# Fitting a minibinder to a Marinifilum thioredoxin

An exposed strand needs hydrogen-bond partners, nonpolar side chains need cover, and charged groups need water or an opposite charge. This site on a thiol-disulfide isomerase/thioredoxin from Marinifilum posed all three problems to a 70-residue minibinder. The structures here were modeled, so every effect on binding is a prediction rather than a measurement.

Target sequence: MKRITLFLLSFMAISFGALSQTKYYKEFGKSRIVDQTEYDQIKDVLLHKNKSKPNINVNLIVVEETRRNDSLVIVYKRQMVMNGGVKINLSGTEKVYEMVGKKFPNFVFRDLEGNACSSDSLLNAPLVLNFWFNGCRPCKREMPVLNQIKKEYEGKVRFVSITFNSADQVKKVLQDYPFDFYHLVEGKELIDQIGITAYPKTIVIDRNGIVRQVMDCVESMVSENGEVVLGKGDEIRKEIEKIL

Starting binder: MSKLDDYIDPSDIDKNGDIVIDLATFPETVEEIAKHHPEYRKRYELHKPYSEESIEPLAQILLDFVKAQR

Computed backbone of the complex, before any changes:
Amino acid sequence: MKRITLFLLSFMAISFGALSQTKYYKEFGKSRIVDQTEYDQIKDVLLHKNKSKPNINVNLIVVEETRRNDSLVIVYKRQMVMNGGVKINLSGTEKVYEMVGKKFPNFVFRDLEGNACSSDSLLNAPLVLNFWFNGCRPCKREMPVLNQIKKEYEGKVRFVSITFNSADQVKKVLQDYPFDFYHLVEGKELIDQIGITAYPKTIVIDRNGIVRQVMDCVESMVSENGEVVLGKGDEIRKEIEKIL
Amino acid sequence: MSKLDDYIDPSDIDKNGDIVIDLATFPETVEEIAKHHPEYRKRYELHKPYSEESIEPLAQILLDFVKAQR
Repeated sequence: MKRITLFLLSFMAISFGALSQTKYYKEFGKSRIVDQTEYDQIKDVLLHKNKSKPNINVNLIVVEETRRNDSLVIVYKRQMVMNGGVKINLSGTEKVYEMVGKKFPNFVFRDLEGNACSSDSLLNAPLVLNFWFNGCRPCKREMPVLNQIKKEYEGKVRFVSITFNSADQVKKVLQDYPFDFYHLVEGKELIDQIGITAYPKTIVIDRNGIVRQVMDCVESMVSENGEVVLGKGDEIRKEIEKIL
Repeated sequence: MSKLDDYIDPSDIDKNGDIVIDLATFPETVEEIAKHHPEYRKRYELHKPYSEESIEPLAQILLDFVKAQR
């Protein structure tokens, strides 16, 4: 009699085992889901940035939670708060993020030599598009990282840039800022159509022409010295690996 | 003087009087302010076309305008 009770208590103790609920995070208006480790890295970068700018903070605001089996998906927004009464919702408002899971639109633009390049020749294989312009400092800052990624995936993925600038404007920038992508110019019509309002944008497109991810600039990280620095583009690499 | 109302929808003002605006509409709002208020025009021109680095300086223009209207 008492032995059976002892087994039941042991079984009940095992049944109460501390299975922690796995948490995943998604930025509002974006499709990318990240784990706790990456979310903590995003928070750490923002914390360090906020310390350097005492009148401006970027906060993460939880706006939704969705339960999936034993997992929780937490939806958050980034909000810039300025002392003195202005808040800017940074998440979920650019139309281009709605393209994930959709076919990328057709286009024809000219390259630096004036040759017409049709999307028909590009959207049939893995493709990385980068959207930039000649005065965009964060665009120029990430070019060395983008060049390194292109070198690693050469022959497996096409790397194409699109700008609203002219060929001559692009050639002038390239004198000082090596950018080893295939360059298409005067692409304002497409930029407006897909709803890009802030640069840079990097779009990963699979061999069927389906948008798999839309990303901002290469992610920042906190260095061993506690400084915010540009990362190595691991988000872009992860998305490329999914479409190979 | 409701100059602010020419640019900011009252529904975008929260209970504390703070302007809450989306990134998608934010650059157009600052552009309209700069068109009609010459004191901001030079600062605005430094930060178009819009880049990710433009967000903070353009937000400062908006904040300065809001403070000047109140």

Initially, the binder's strand 1 paired with the target backbone from Gly85 to Asn89. A binder loop lay against target Phe133 and Pro138, and the following helix 3 ran from target Arg137 and Arg141 toward Met82 and Val86. Each candidate was made from, and compared with, the best design so far. All mutations were in the binder, and target residues are identified as such.

## The paired strand and its flanking helices

Candidate 1 combined L23I and F26L. Leu23 had touched target Leu90 and hydrogen-bonded to the Asn89 backbone, while Phe26 rested on target Ile88. Computed binding was essentially unchanged, and the starting design stayed. Both replacements kept those contacts, and Ile23 also reached target Ile88, suggesting some tolerance for aliphatic substitutes here.

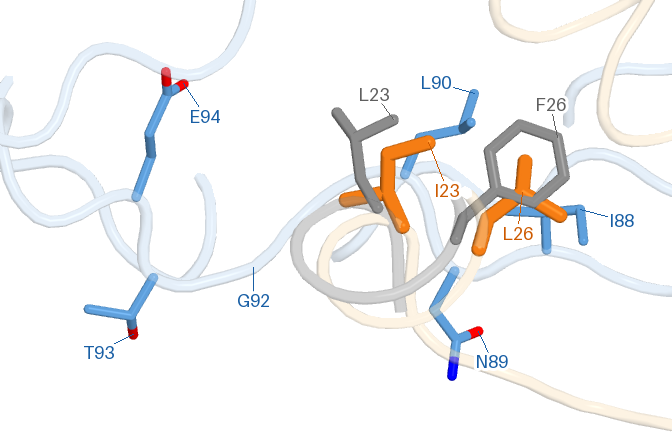
L23I and F26L near target Ile88, Asn89 and Leu90, with old side chains in gray, new ones in orange and target residues in blue. The close-ups each come from a single predicted structure, whose polar contacts are dashed; a bond that most other predictions lack is treated as absent in the text.

Candidate 2 carried D14L and K67R. Asp14 had formed a salt bridge with target Lys87, whereas Lys67 only grazed target Asn83 and Gly84. The pair was predicted to diminish binding and was dropped. Arg67 hydrogen-bonded to the target Asn83 backbone, but Leu14 found no lasting partner. The new bond may not have repaid the lost charge pairing.

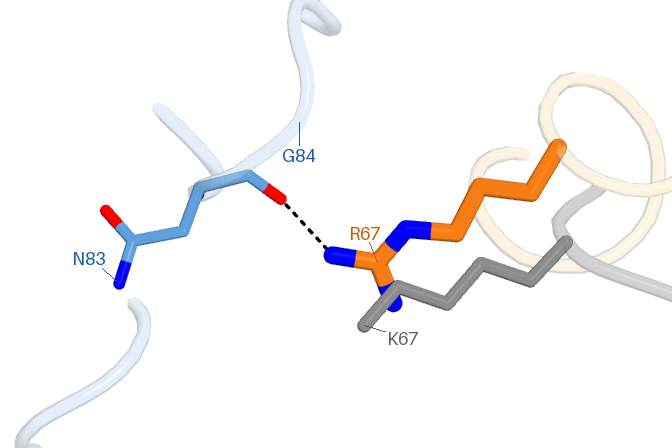
K67R beside target Asn83 and Gly84.

Candidate 3 introduced E56Y and A59V. Glu56 had paired with target Lys53 and lain against target Ile56 and Met80; Ala59 touched target Met82. Predicted affinity fell, so neither was kept. Val59 added contact with target Ile88, but Tyr56 retained only target Ile56. Losing the salt bridge was a plausible cost.

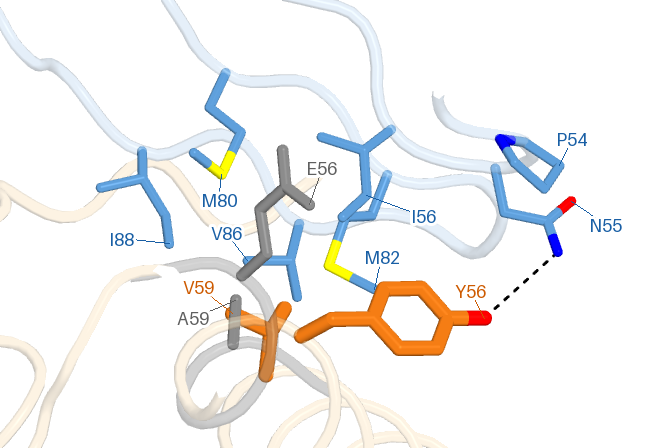
E56Y and A59V among target Ile56, Met80, Met82 and Ile88.

## Helix 3 and the neighboring loops

Candidate 4 made the mutations Y50L and E53D. Tyr50 had rested on target Thr197 and Ala198, and Glu53 formed salt bridges with target Arg137 and Arg141 beside Pro138. The pair was predicted to boost binding greatly, and this became the best design so far. Asp53 kept the salt bridges, while Leu50 preserved the packing and added a backbone hydrogen bond to target Tyr199. Between them, Glu52 gained contact with target Pro138 and Cys217 and no longer sat near the like charge of target Asp216. The smaller side chains may have let this segment seat more closely, though neither could be credited alone.

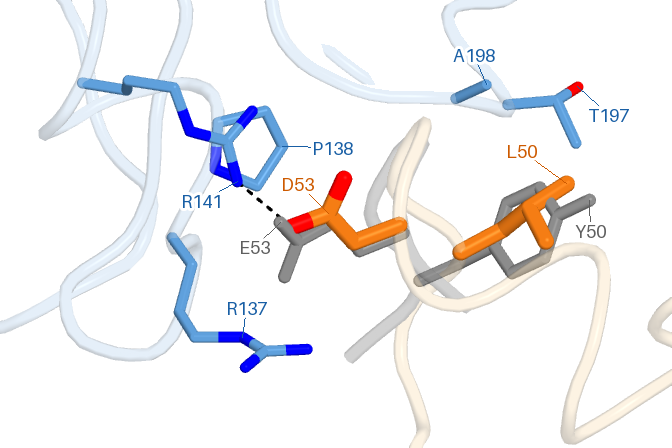
Y50L and E53D with target Arg137, Pro138, Arg141, Thr197 and Ala198.

Candidate 5 added E56L and L62M to that design. Glu56 had made its salt bridge with target Lys53, and Leu62 covered target Val86. The calculation disfavored the combination, which was set aside. Leu56 still touched target Lys53 and Ile56 but offered no charge, and Met62 merely brushed target Val86. Either loss could have mattered.

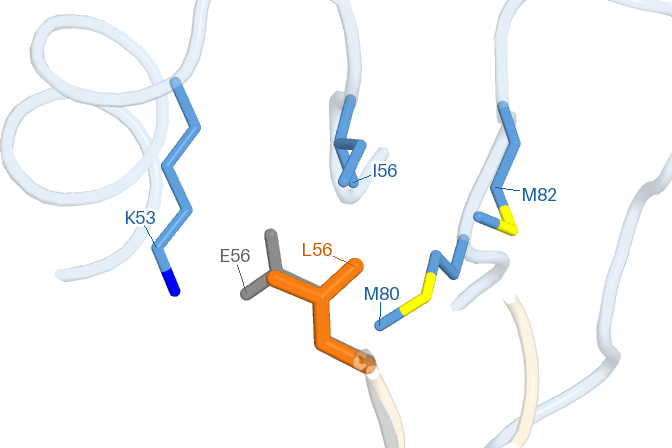
E56L near target Lys53, Ile56, Met80 and Met82.

In candidate 6, L23R and L62E replaced leucines that had contacted target Leu90 and Val86, respectively. Computed binding went down sharply, and both leucines stayed. The variant could not be placed reliably, leaving its contacts unknown. On general grounds, moving charges from water onto nonpolar surfaces would probably be costly.

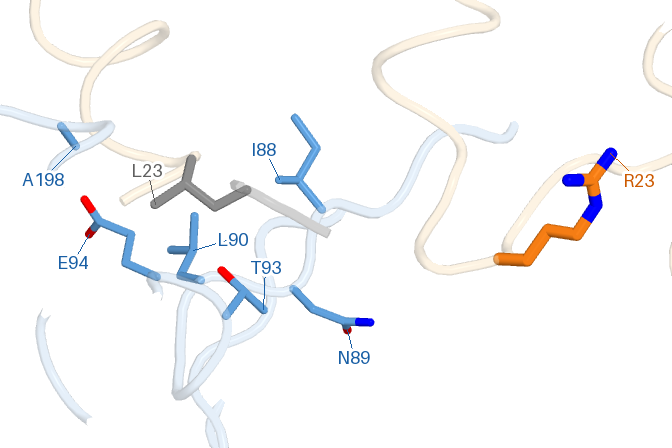
L23R, with the variant laid onto the earlier design's pose, near target Ile88, Asn89 and Leu90.

Candidate 7 paired P49D with Q60K. Pro49 had nestled against target Phe133, Phe164 and Tyr199, while Gln60 touched target Met82. The mutations were expected to hurt considerably and were discarded. Lys60 maintained its contact, but Asp49 held none, and Leu50 lost its backbone bond to target Tyr199. A carboxylate probably suited this aromatic patch less well than proline's rigid, nonpolar ring.

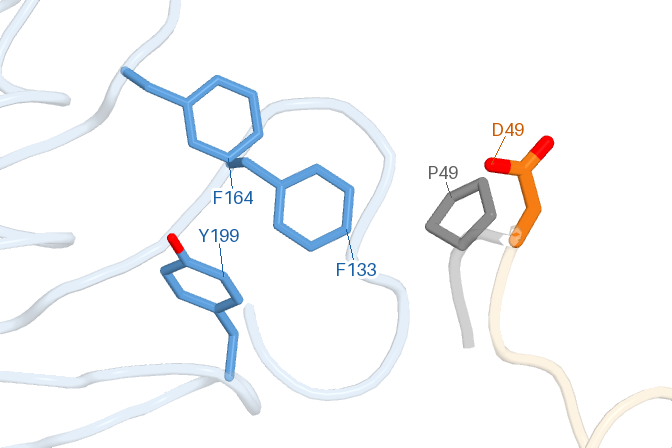
P49D beside target Phe133, Phe164 and Tyr199.

## In and around the strand pairing

Candidate 8 contained L23F and P27A. Leu23 had lain against target Leu90, and Pro27 only skimmed target Thr197. Predicted affinity fell steeply, and neither mutation advanced. Phe23 kept the backbone bond to target Asn89 but leaned on Thr93 instead of Leu90, while Ala27 had no stable contact. Asp22 and Ala24 also lost contacts, suggesting that the bulky ring disturbed the end of the strand.

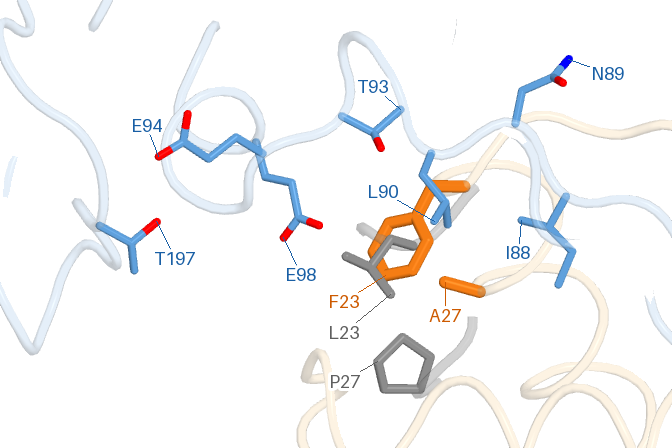
L23F and P27A with target Asn89, Leu90, Thr93 and Thr197.

Candidate 9 brought in A24Y and S51Y. Ala24 had touched target Thr93 and bonded to it through its backbone; Ser51 touched target Pro138. Computed binding went down, so candidate 4 remained the best design so far. Tyr24 hydrogen-bonded to target Glu94, and Tyr51 spread over target Phe133, Cys136, Pro138 and Tyr199. However, Glu52 lost its backbone bond to target Tyr199 and its contact with Cys217, which perhaps outweighed the added packing.

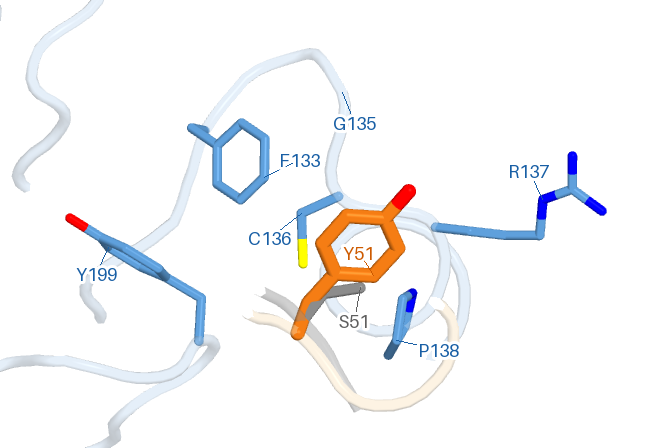
S51Y among target Phe133, Cys136, Pro138 and Tyr199.

Candidate 10 combined I19N and L62W. The Ile19 backbone had bonded to target Gly85 and Lys87, and Leu62 sat on target Val86. The calculation strongly disfavored this pair, and it was dropped. Trp62 still reached target Val86, but Asn19 lost the bond to target Gly85. Asparagine's low preference for strands may have loosened the pairing.

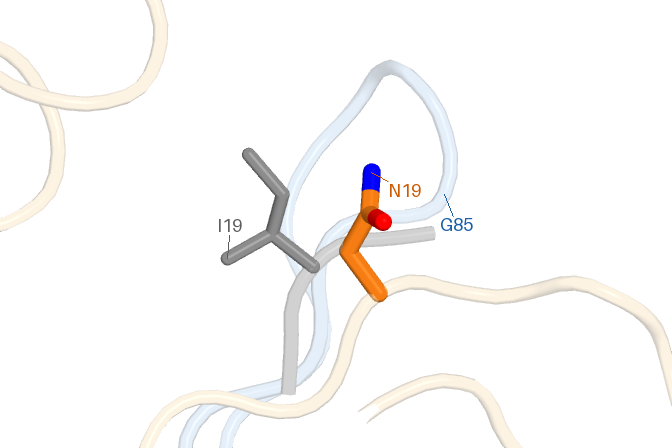
I19N next to target Gly85.

Candidate 11 carried V20Y and S51F, at positions that had touched target Lys87 and Pro138, respectively. It was predicted to diminish binding greatly and was not retained. The binder shifted on the target: Tyr20 hydrogen-bonded to target Lys87, Asp14 lost its salt bridge to that lysine, and Phe51 found no settled contact. Either ring might have prompted the movement.

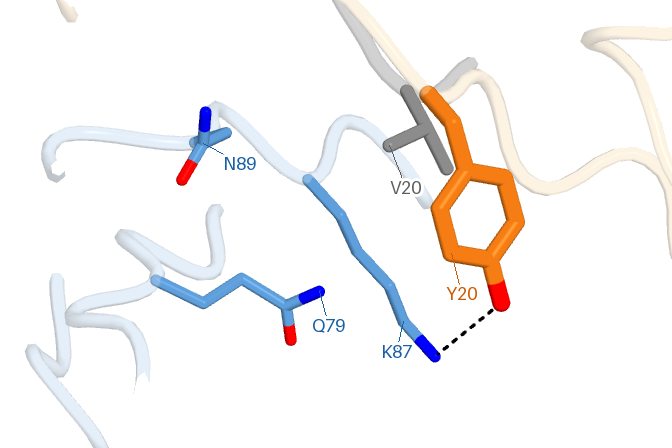
V20Y with target Gln79, Lys87 and Asn89.

Candidate 12 introduced I19V and A24E. Ile19 had paired with target Gly85 and Lys87, and Ala24 lay against target Thr93. A large fall in predicted affinity ruled this candidate out. Val19 preserved the backbone bonds, while Glu24 touched target Gly92 and bonded to the Thr93 backbone. Farther away, Leu50 gained a backbone bond to target Thr197 and Glu52 lost its own to target Tyr199, hinting at a costly rearrangement.

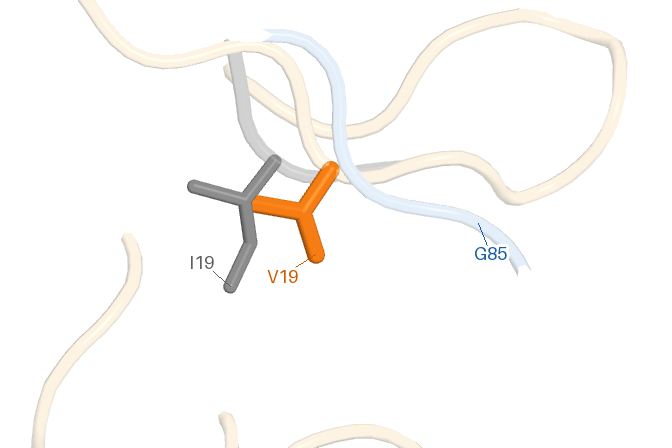
I19V beside target Gly85.

## The turn into helix 3

Candidate 13 made the mutations P49I and D53N. Pro49 had occupied the target's aromatic patch, and Asp53 paired with target Arg137 and Arg141. Together they were expected to hurt severely, and neither was kept. No dependable binding geometry emerged, so contacts could not explain the result. Loss of the charge or of proline's backbone constraint might have contributed.

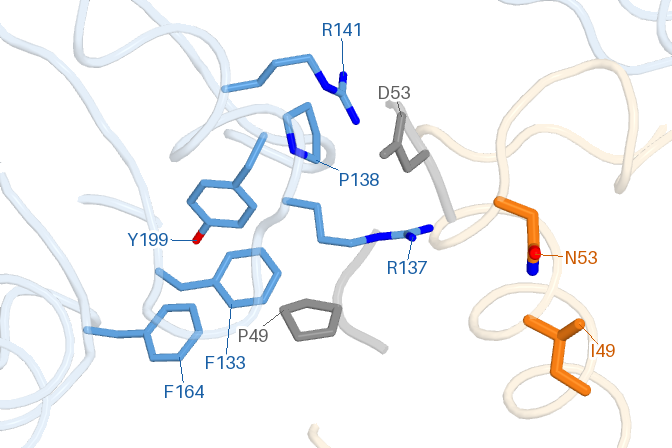
D53N and P49I, with the variant laid onto the earlier design's pose, near target Phe133, Arg137, Arg141 and Phe164.

Candidate 14 joined F26L to D53A. Phe26 had contacted target Ile88, while Asp53 engaged the target arginines and Pro138. Computed binding went far down, and the pair was discarded. Leu26 still met target Ile88, but Ala53 had no persistent contact, and Pro49 left target Phe133 and Phe164. Because F26L had been tolerated in candidate 1, albeit in a different background, the missing carboxylate was the likelier cause.

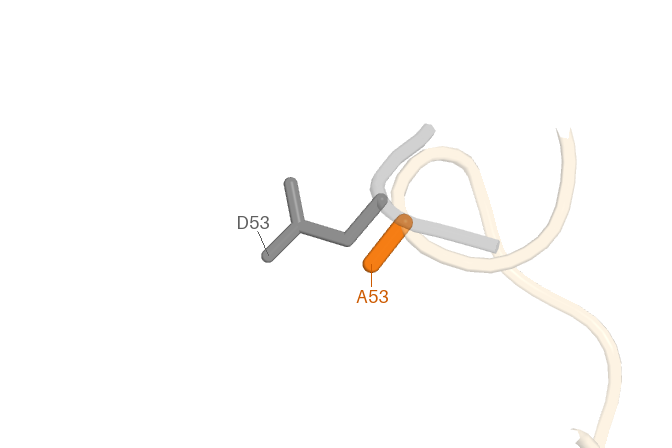
D53A, with the old binder laid onto the new pose and no target residue close enough to be drawn.

Candidate 15 changed adjacent residues through L50P and S51N. Leu50 had touched target Thr197 and Ala198 and bonded to the Tyr199 backbone; Ser51 met target Pro138. The candidate was heavily disfavored by the calculation and set aside. Neither new residue stayed in contact with the target. Proline lacks an amide hydrogen and restricts the backbone, so it may have prevented the loop's earlier bonding arrangement.

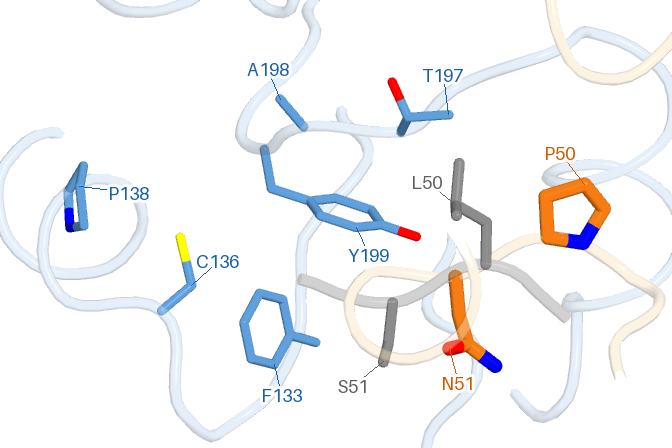
L50P and S51N near target Pro138, Thr197, Ala198 and Tyr199.

## From strand 1 to the face of helix 3

Candidate 16 contained I19L and A59I. Ile19 had bonded to target Gly85 and Lys87, and Ala59 touched target Met82. Predicted affinity fell a long way, leaving candidate 4 in place. The new side chains kept those contacts and reached target Val86 and Ile88, respectively, but Phe26 lost target Ile88 and Ile55 lost target Leu90. The new packing may have displaced more useful contacts.

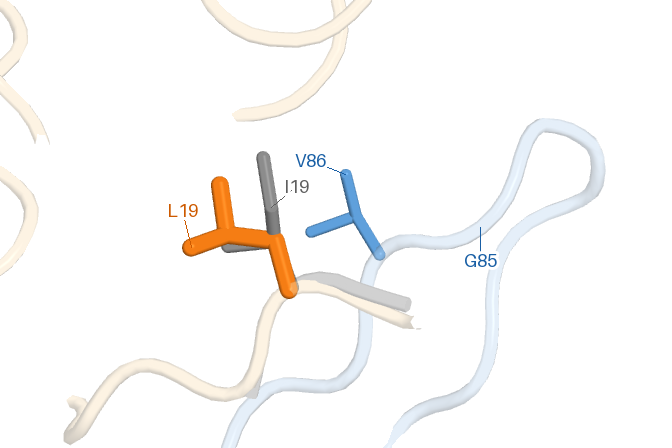
I19L alongside target Gly85 and Val86.

Candidate 17 combined I19V and S51H. Ile19 had made the same backbone bonds, and Ser51 touched only target Pro138. Predicted affinity rose, making this the best design so far. Val19 preserved the strand pairing, while His51 contacted target Phe133, Cys136, Pro138 and Tyr199. Tyr51 had reached the same residues in candidate 9, but here Glu52 kept its backbone bond. Broader packing without that sacrifice was a plausible explanation, although a contribution from Val19 could not be excluded.

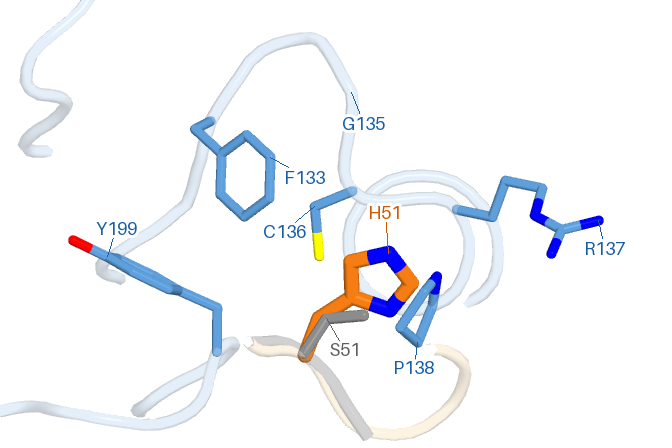
S51H among target Phe133, Cys136, Pro138 and Tyr199.

Candidate 18 added I55W and L63Q to that design. Ile55 had contacted target Met80 and Leu90, and Leu63 lay over target Met82, Gly84 and Val86. The pair was predicted to diminish binding sharply and was dropped. Gln63 kept its packing and added hydrogen bonds to target Asn83 and Gly84, but Trp55 lost target Met80 and Asp14 lost its salt bridge. The indole may have fitted poorly, or the new bonds may not have repaid the cost of taking glutamine out of water.

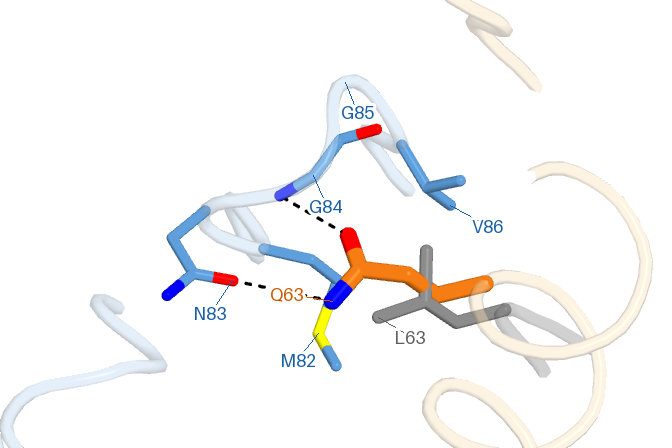
L63Q with target Met82, Asn83, Gly84 and Val86.

## The whole interface

Candidate 17 was the best design overall. It carried I19V, Y50L, S51H and E53D, its interface was modeled with confidence, and its predicted binding was far stronger than that of the starting design.

Final binder: MSKLDDYIDPSDIDKNGDVVIDLATFPETVEEIAKHHPEYRKRYELHKPLHEDSIEPLAQILLDFVKAQR

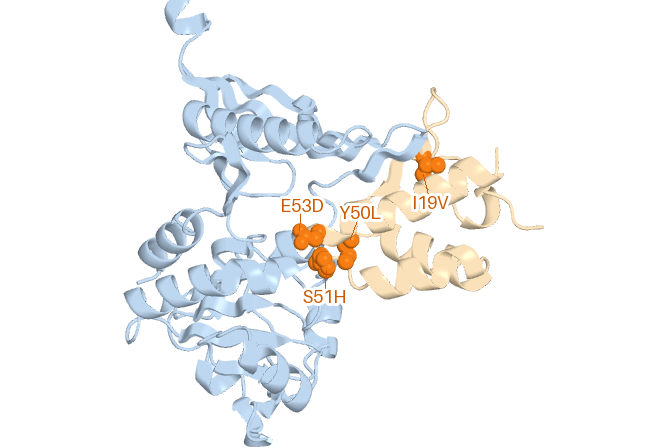
The final complex, with the target in pale blue, the binder in pale orange and side chains that differ from the start as orange spheres.

Because mutations came in pairs, preferences at single positions remained inferences. Along the target strand, the predictions favored backbone pairing through binder positions 19, 21 and 23, with a β-branched residue at 19 and leucine or isoleucine at 23. They also favored keeping Ala24 small and retaining Asp14 and Asp18 beside target Lys87.

In the loop, they favored Pro49 against the target's aromatic rings, Leu50 and Glu52 bonded to the target Tyr199 backbone, and His51 beside target Cys136 and Pro138. Helix 3 scored best with Asp53 near the target arginines (only Arg141 remained bridged in the final model) and Glu56 paired with target Lys53. Its Ile55, Ala59, Leu62 and Leu63 supplied nonpolar cover for the target surface from Met80 to Leu90.

The predictions argued against removing the acids at 14, 53 or 56, putting charges on the nonpolar patches, placing proline at 50, or adding bulk at 20, 23, 24, 55 or 59. They favored extra contact where the existing backbone bonds and charge complementarity survived.